# Covering a greasy helix on a response regulator

The surface in question is one helix and a neighbouring loop, where leucines and phenylalanine lie among polar and positively charged side chains. It belongs to a response regulator receiver domain-containing protein from Bacteroidota, and its partner here is an 89-residue helical minibinder. Every structure and outcome below is a computed prediction, not a laboratory measurement.

Target sequence: MKRILIIEDDLLISSLVQFRLKKDGYETIVVKDGNEGIKAIDEENPDLIITDVMMPFRSGIEIIHHARQHKPDVPIIVLSSLGEEEEVVLEAFNLGVSDFIPKPFNPNELAIRVKRALR

Starting binder: SQEEKEKLQEVLEFAIFLMEQIINEKVDIDKFKKMVLVMFEILFGPDAKKLPDYKKVVKAPKSIIKKYKKQGGSASKEEVKEIWNEVIN

Co-folded model of the target and the binder:
Amino acid sequence: MKRILIIEDDLLISSLVQFRLKKDGYETIVVKDGNEGIKAIDEENPDLIITDVMMPFRSGIEIIHHARQHKPDVPIIVLSSLGEEEEVVLEAFNLGVSDFIPKPFNPNELAIRVKRALR
Amino acid sequence: SQEEKEKLQEVLEFAIFLMEQIINEKVDIDKFKKMVLVMFEILFGPDAKKLPDYKKVVKAPKSIIKKYKKQGGSASKEEVKEIWNEVIN
Repeated sequence: MKRILIIEDDLLISSLVQFRLKKDGYETIVVKDGNEGIKAIDEENPDLIITDVMMPFRSGIEIIHHARQHKPDVPIIVLSSLGEEEEVVLEAFNLGVSDFIPKPFNPNELAIRVKRALR
Repeated sequence: SQEEKEKLQEVLEFAIFLMEQIINEKVDIDKFKKMVLVMFEILFGPDAKKLPDYKKVVKAPKSIIKKYKKQGGSASKEEVKEIWNEVIN
């Protein structure tokens, strides 16, 4: 059984992701800000991280950087919006994220990408 | 059609999942309606608000909350599903 950490402050998005991934038998943990995200990366031992880049308190880039330092083998999928800065996207790629999923997304496509990242 | 039945089943499962969140006070009824509409639109297209099934689903939360509180239980997925079926028939 795989544990997926979802770092997302938008309740609609986190609920869609959680619903779809629970349907595939994953354990899901949802946190709503970057500080809780950092804590959960350290304490919950996730097998995969799904994070938004734009969150209160800490950016998604800070979360990715933390995960790469402390959990370097854990795949990271970014939920991205149209209009995000090129510099942010490039930095996430340089830090080695596994995938980007644009919002709005199809939950079934998200599930396929999660399964692929966990292989 | 069988395709339409499968789409409706998926939305109903999402609605039941959201009802669990309402009972646990993580989602309110207005948020429930918005989120259910999004799922209906993903599966059925932009005119989803006109579907009779959409109208039934968005009306259900008030009745379900009343019935759940009357029974005094904590919400499991199975308990919410049973109450849902009693309300919707």

Each mutant is built on and compared with the baseline, the best design so far. Residues belong to the binder unless marked as the target's.

## Helices 1 and 2

What does Phe14Leu + Phe17Leu do? It trades two helix 1 rings for smaller side chains. Their original contacts are unknown, because the starting binder cannot be placed reliably on the target.

Result: The mutant comes out behind in the prediction. Its placement is also uncertain, so contacts offer no explanation.

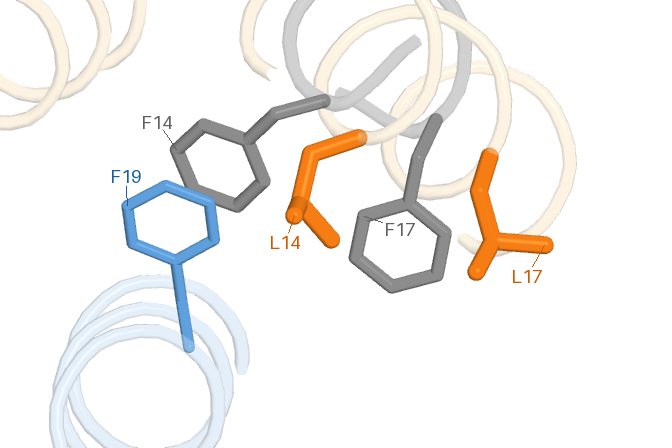
Phe14Leu + Phe17Leu near target Phe19, with the old binder laid onto the new pose, old side chains gray, new ones orange and target residues blue. These views use one predicted model apiece and draw its polar contacts as dashes; a bond that most other predictions lack is treated as absent in the text.

What about Lys31Asp, which reverses a charge on helix 2?

Result: The prediction is essentially level, and the baseline stays. Asp31 rests against target Leu11, with no evident benefit.

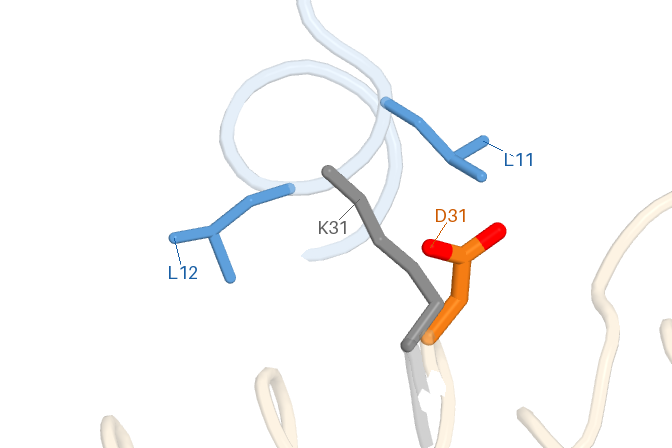
Lys31Asp beside target Leu11 and Leu12.

How does Phe14Leu + Leu18Gln fare, removing a ring and adding a polar group on helix 1?

Result: The predicted effect is negative. Lost hydrophobic surface may matter, but there is no dependable pose to check.

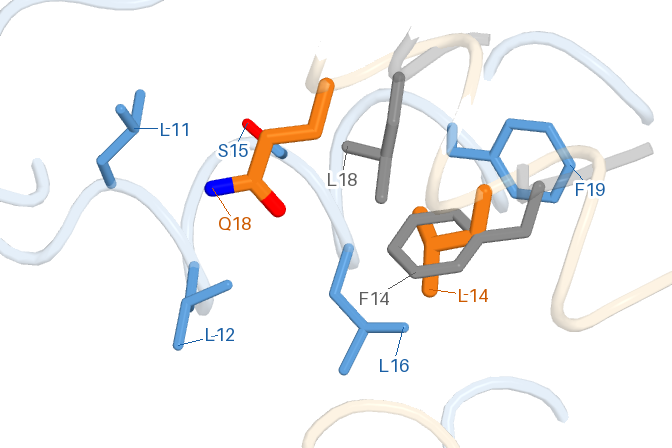
Phe14Leu + Leu18Gln with target Leu11, Leu12, Ser15, Leu16 and Phe19.

What follows from Glu10Met + Met39Leu, which removes a charge from helix 1 and puts a branched side chain on helix 2?

Result: This pair comes out ahead in the prediction and becomes the baseline, now with a defined pose. Met10 lies against target Phe19 and Pro107, and Leu39 against target Leu16 and Pro107. Both plausibly suit this nonpolar patch, though neither is tested alone.

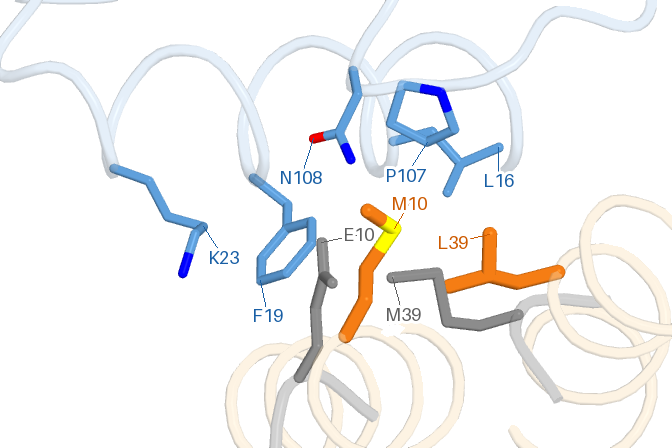
Glu10Met + Met39Leu among target Leu16, Phe19 and Pro107.

## Around target Phe19 and Lys23

How does Glu13Tyr + Met35Leu compare? Glu13 touches target Phe19 and forms a salt bridge with target Lys23, while Met35 covers target Leu11 and Leu12.

Result: It falls far behind in the prediction, and the pose becomes uncertain. Tyrosine cannot supply the salt bridge, but either mutation could be responsible.

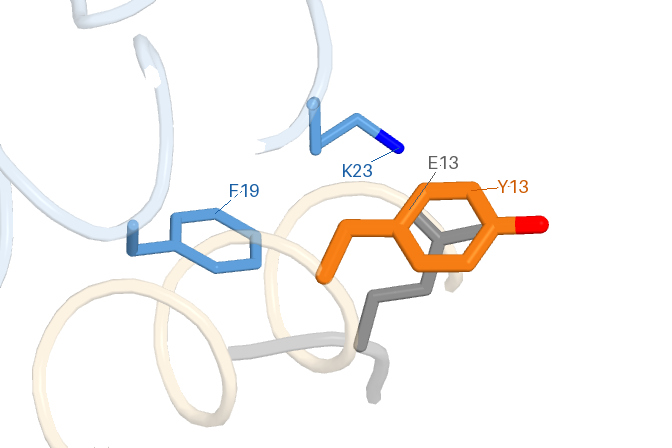
Glu13Tyr, laid onto the earlier pose, with target Phe19 and Lys23.

What happens with Glu13Met + Phe14Met? Alongside the salt-bridging glutamate, this replaces a ring that sits on target Ser15, Leu16 and Phe19.

Result: The predicted effect is strongly negative, with no settled placement. Two flexible chains probably substitute poorly for a charge and a rigid ring.

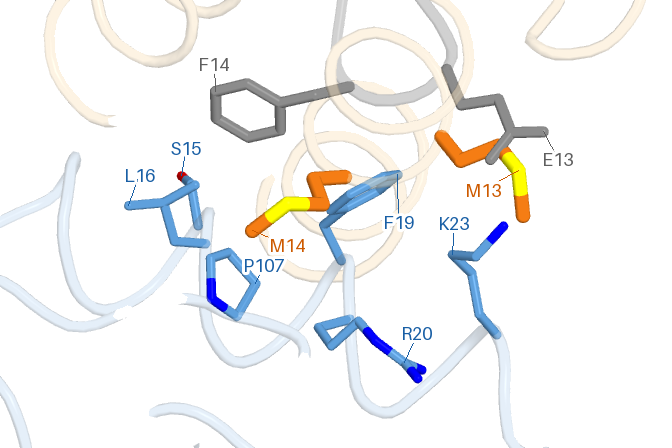
Glu13Met + Phe14Met, laid onto the earlier pose, near target Ser15, Leu16, Phe19 and Lys23.

And Phe14Val + Ile42Tyr? This shrinks position 14 and enlarges Ile42, which meets target Pro104, Phe105 and Asn106.

Result: The mutant lands far behind in the prediction and cannot be placed reliably. Valine may leave a gap, or tyrosine may crowd the target's loop.

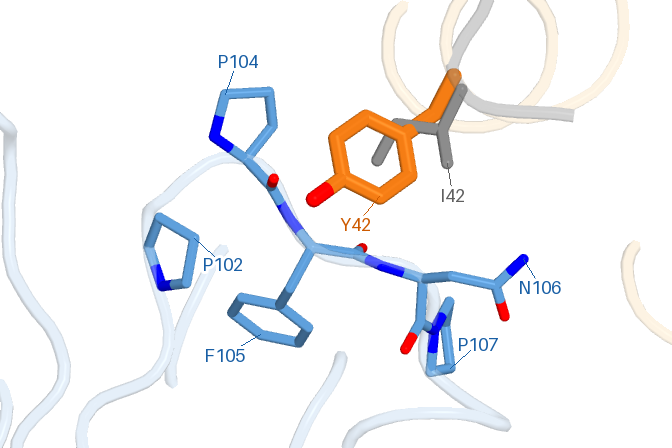
Ile42Tyr, laid onto the earlier pose, beside target Pro104, Phe105 and Asn106.

What does Glu13Leu do alone? It puts a hydrophobic side chain where glutamate meets target Phe19 and Lys23.

Result: The predicted effect is sharply negative, and the defined pose is lost. All three replacements tried here remove the negative charge, suggesting that pairing with target Lys23 helps position the binder.

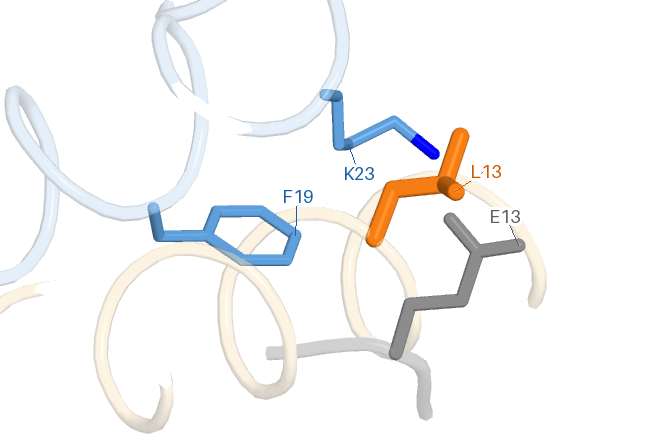
Glu13Leu, laid onto the earlier pose, with target Phe19 and Lys23.

## The binder's loop and its flanking helices

Where does Asp28Pro + Met35Phe land? Asp28, in the loop, has no consistent target partner, while Met35 lies on target Leu11 and Leu12.

Result: It comes out ahead in the prediction, and both mutations are carried forward. Phe35 covers the same leucines, Pro28 grazes target Leu11, and Val27 replaces Lys31 against that residue. A broader side chain or a stiffer loop could explain the gain.

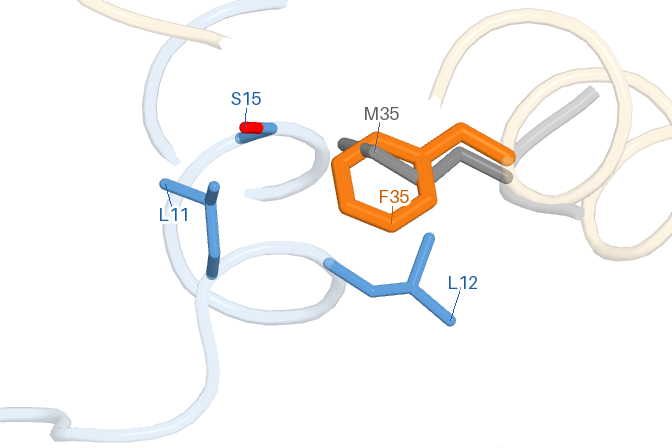
Met35Phe with target Leu11, Leu12 and Ser15.

What does Lys33Pro do at a helix 2 position with no lasting target contact?

Result: The prediction hardly moves, so Lys33 stays. Pro33 makes no steady contact either. Proline often disrupts helices, but seems tolerated here.

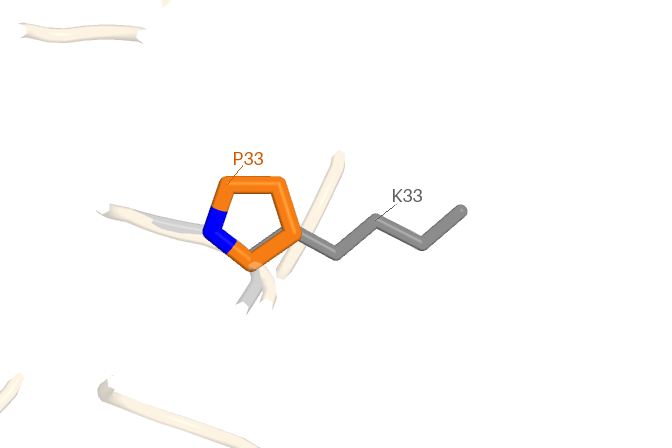
Lys33Pro, with no target residue near enough to draw.

How about Phe17Ser + Val27Lys? Phe17 spans target Ser15, Gln18 and Phe19, and Val27 leans on target Leu11.

Result: The predicted effect is large and negative. Ser17 reaches only target Phe19, which Met10 no longer touches. Lys27 leaves target Leu11 as Lys31 returns to it. Both polar replacements probably sacrifice hydrophobic cover.

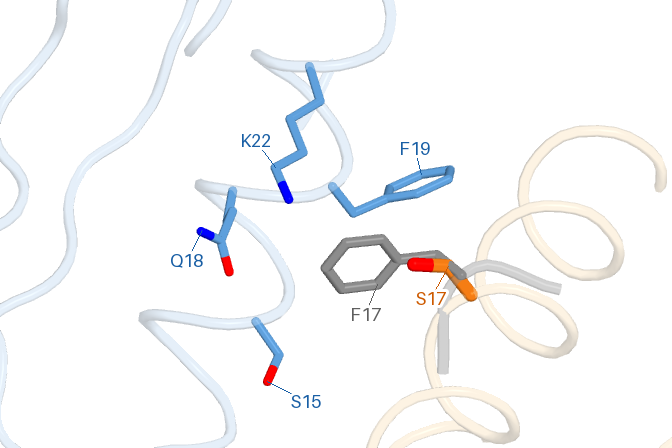
Phe17Ser near target Ser15, Gln18, Phe19 and Lys22.

What if both replacements are hydrophobic, as in Phe14Ile + Val27Met? Phe14 contacts target Ser15, Leu16 and Phe19, and Val27 contacts target Leu11.

Result: This mutant ends up far behind in the prediction, without a trustworthy pose. Shape may matter as well as greasiness.

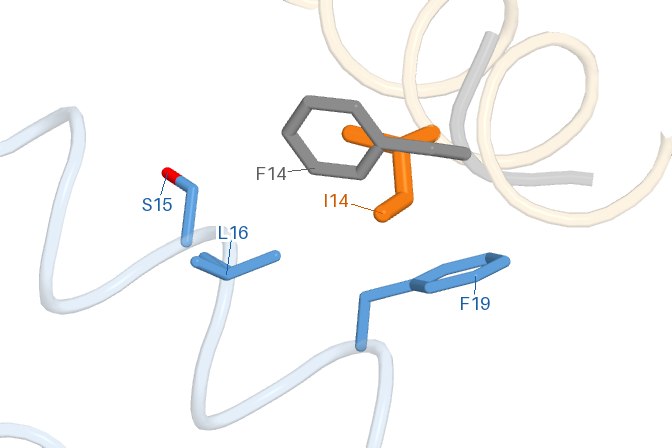
Phe14Ile with target Ser15, Leu16 and Phe19.

What comes of Phe17Arg + Leu39Val? It swaps the ring on target Ser15, Gln18 and Phe19 for a charge, and shortens the leucine on target Leu16 and Pro107.

Result: The prediction puts it far behind, in a different pose. Arg17 forms a salt bridge with target Asp10 and touches target Leu12, while Val39 keeps only target Leu16. The new charge pair apparently cannot repay the lost packing.

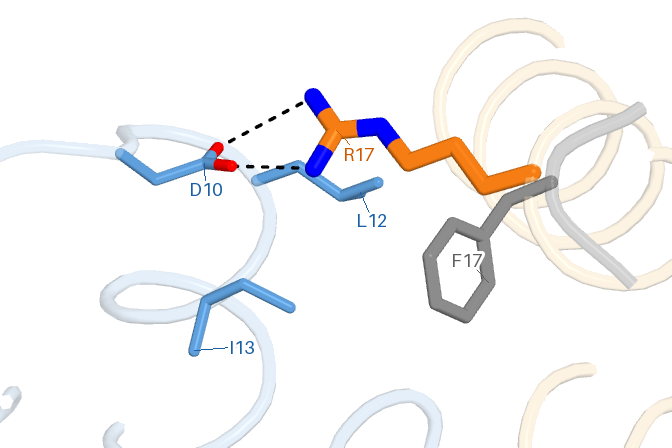
Phe17Arg near target Asp10, Leu12 and Ile13, with the old binder laid onto the new pose.

How does Glu3Tyr + Phe35Asp fare? Glu3 has no regular target partner, whereas Phe35 covers target Leu11 and Leu12.

Result: The predicted effect is strongly negative. Tyr3 finds no partner, Asp35 retains only target Leu12, and Lys31 replaces Val27 on target Leu11. A carboxylate against leucine is the likelier culprit, though it is not tested separately.

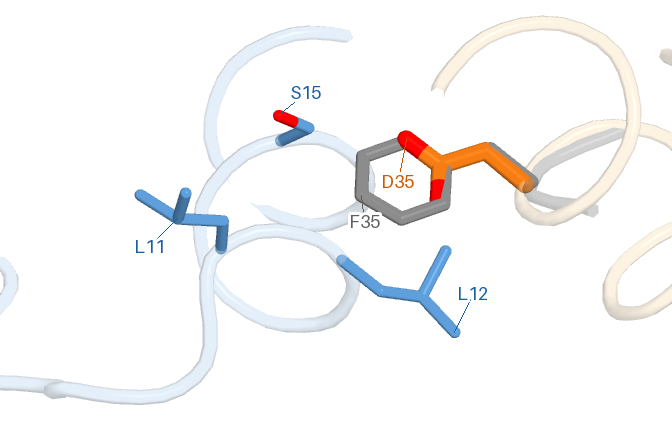
Phe35Asp beside target Leu11, Leu12 and Ser15.

What about Phe14Ile + Lys26Ile? The ring on target Ser15, Leu16 and Phe19 changes along with a loop lysine that just brushes target Leu11.

Result: It comes out far behind in the prediction, with its placement unresolved. Losing the ring is a plausible cause, as in the other Phe14Ile pair.

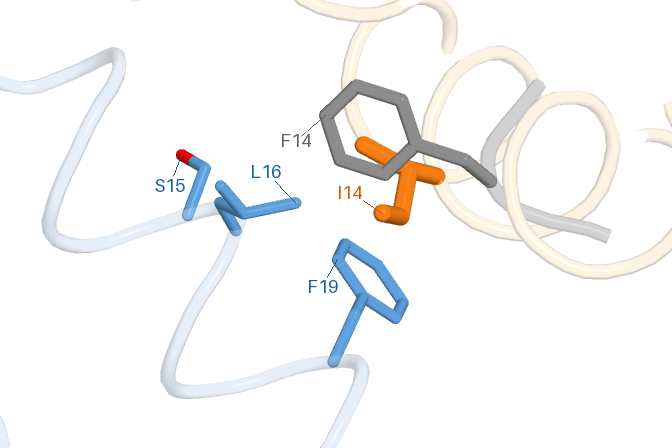
Phe14Ile among target Ser15, Leu16 and Phe19.

## The rim and centre of the site

What does Met10Tyr + Ile42Leu change? Met10 touches target Phe19 and Pro107, and Ile42 lies along target Pro104, Phe105 and Asn106.

Result: The predicted effect is neutral, and the baseline stands. Tyr10 adds target Arg20 and Lys23, but Leu42 keeps only target Pro104, and Leu39 loses target Pro107. Gains and losses may cancel.

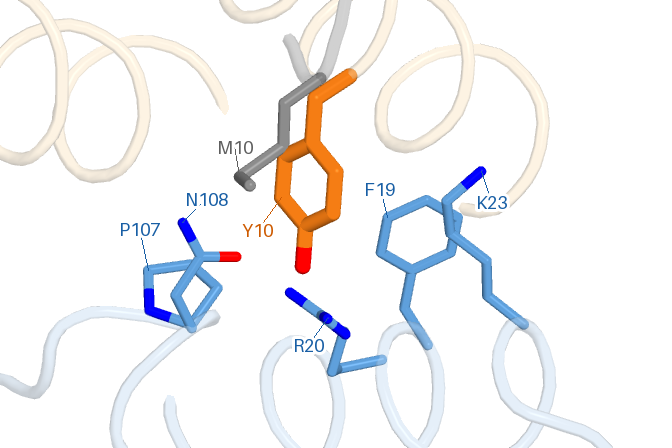
Met10Tyr with target Phe19, Arg20, Lys23 and Pro107.

Where does Phe14Leu + Val27Met rank? It replaces the ring over target Ser15, Leu16 and Phe19, and the valine on target Leu11.

Result: The mutant drops far behind in the prediction and has no clear pose. Leucine may lack the ring's reach, although Val27Met could contribute.

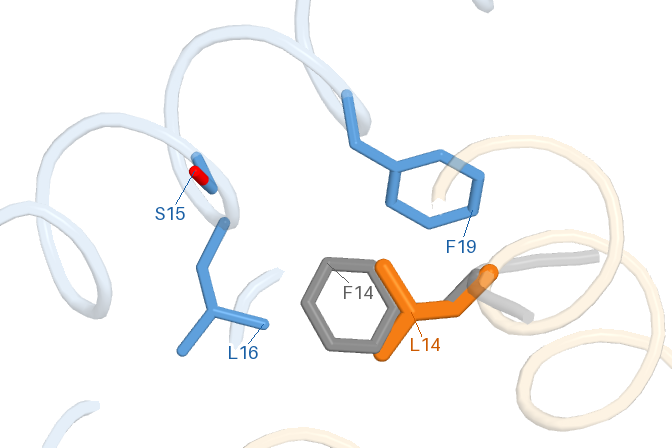
Phe14Leu near target Ser15, Leu16 and Phe19.

## Helices 3 and 1

What is the effect of Pro61Ala? This helix 3 proline makes no sustained contact with the target.

Result: The predicted effect is strongly positive, making this the baseline. Ala61 also stays off the target, and Met10 loses target Pro107, so contacts do not explain the gain. Alanine may steady the binder's own helix.

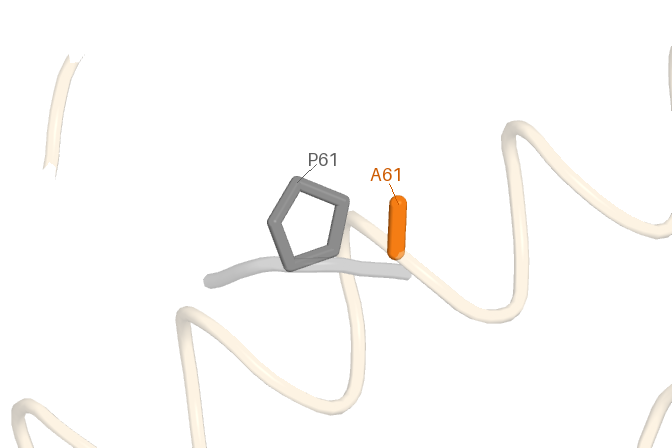
Pro61Ala, with the old binder laid onto the new pose and no target residue near enough to draw.

What does Phe14Met do by itself, replacing the ring on target Ser15, Leu16 and Phe19 with a flexible chain?

Result: It comes out behind in the prediction, and the pose shifts. Met14 meets target Leu16, Phe19, Arg20 and Pro107, and Leu18 gains target Leu12, Ser15 and Leu16. However, Met10 leaves target Phe19, and Val27 and Phe35 leave target Leu11. The ring probably holds the binder where both ends of the site can engage.

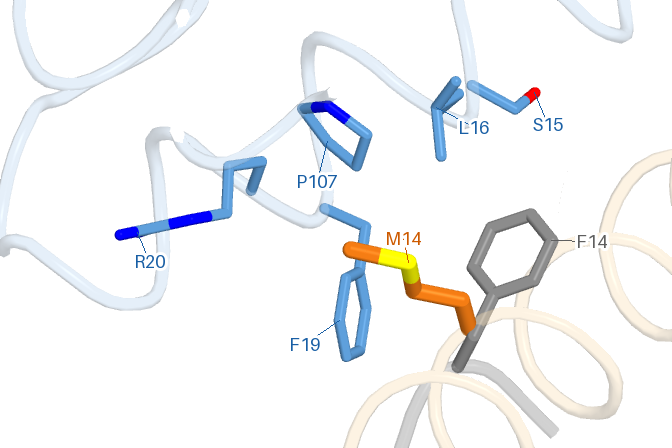
Phe14Met with target Ser15, Leu16, Phe19, Arg20 and Pro107.

## The whole interface

The best design carries Glu10Met + Asp28Pro + Met35Phe + Met39Leu + Pro61Ala. It comes out far ahead of the start, with a confidently predicted interface.

Final binder: SQEEKEKLQMVLEFAIFLMEQIINEKVPIDKFKKFVLVLFEILFGPDAKKLPDYKKVVKAAKSIIKKYKKQGGSASKEEVKEIWNEVIN

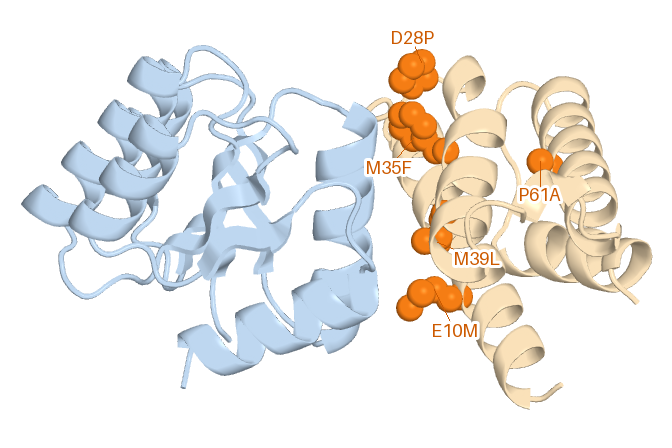
The final complex, with the target pale blue, the binder pale orange and side chains that differ from the start as orange spheres.

The predictions favor aromatic rings at positions 14 and 17, around target Ser15 and Phe19, with Glu13 pairing with target Lys23. Single mutations support Glu13 and Phe14, while the case for the other contact positions rests on pairs.

They also favor hydrophobic cover on either side: Val27 and Phe35 on target Leu11, Phe35 and Val38 on target Leu12, Met10 on target Phe19, and Leu39 on target Leu16 and Pro107. Ile42 borders the site at target Asn106, and positions 10 and 42 tolerate a joint change to tyrosine and leucine.

They disfavor an uncharged residue at 13, a non-aromatic one at 14, combinations that put polar side chains at 17, 27 or 35, and proline at 61, even though it lies away from the target.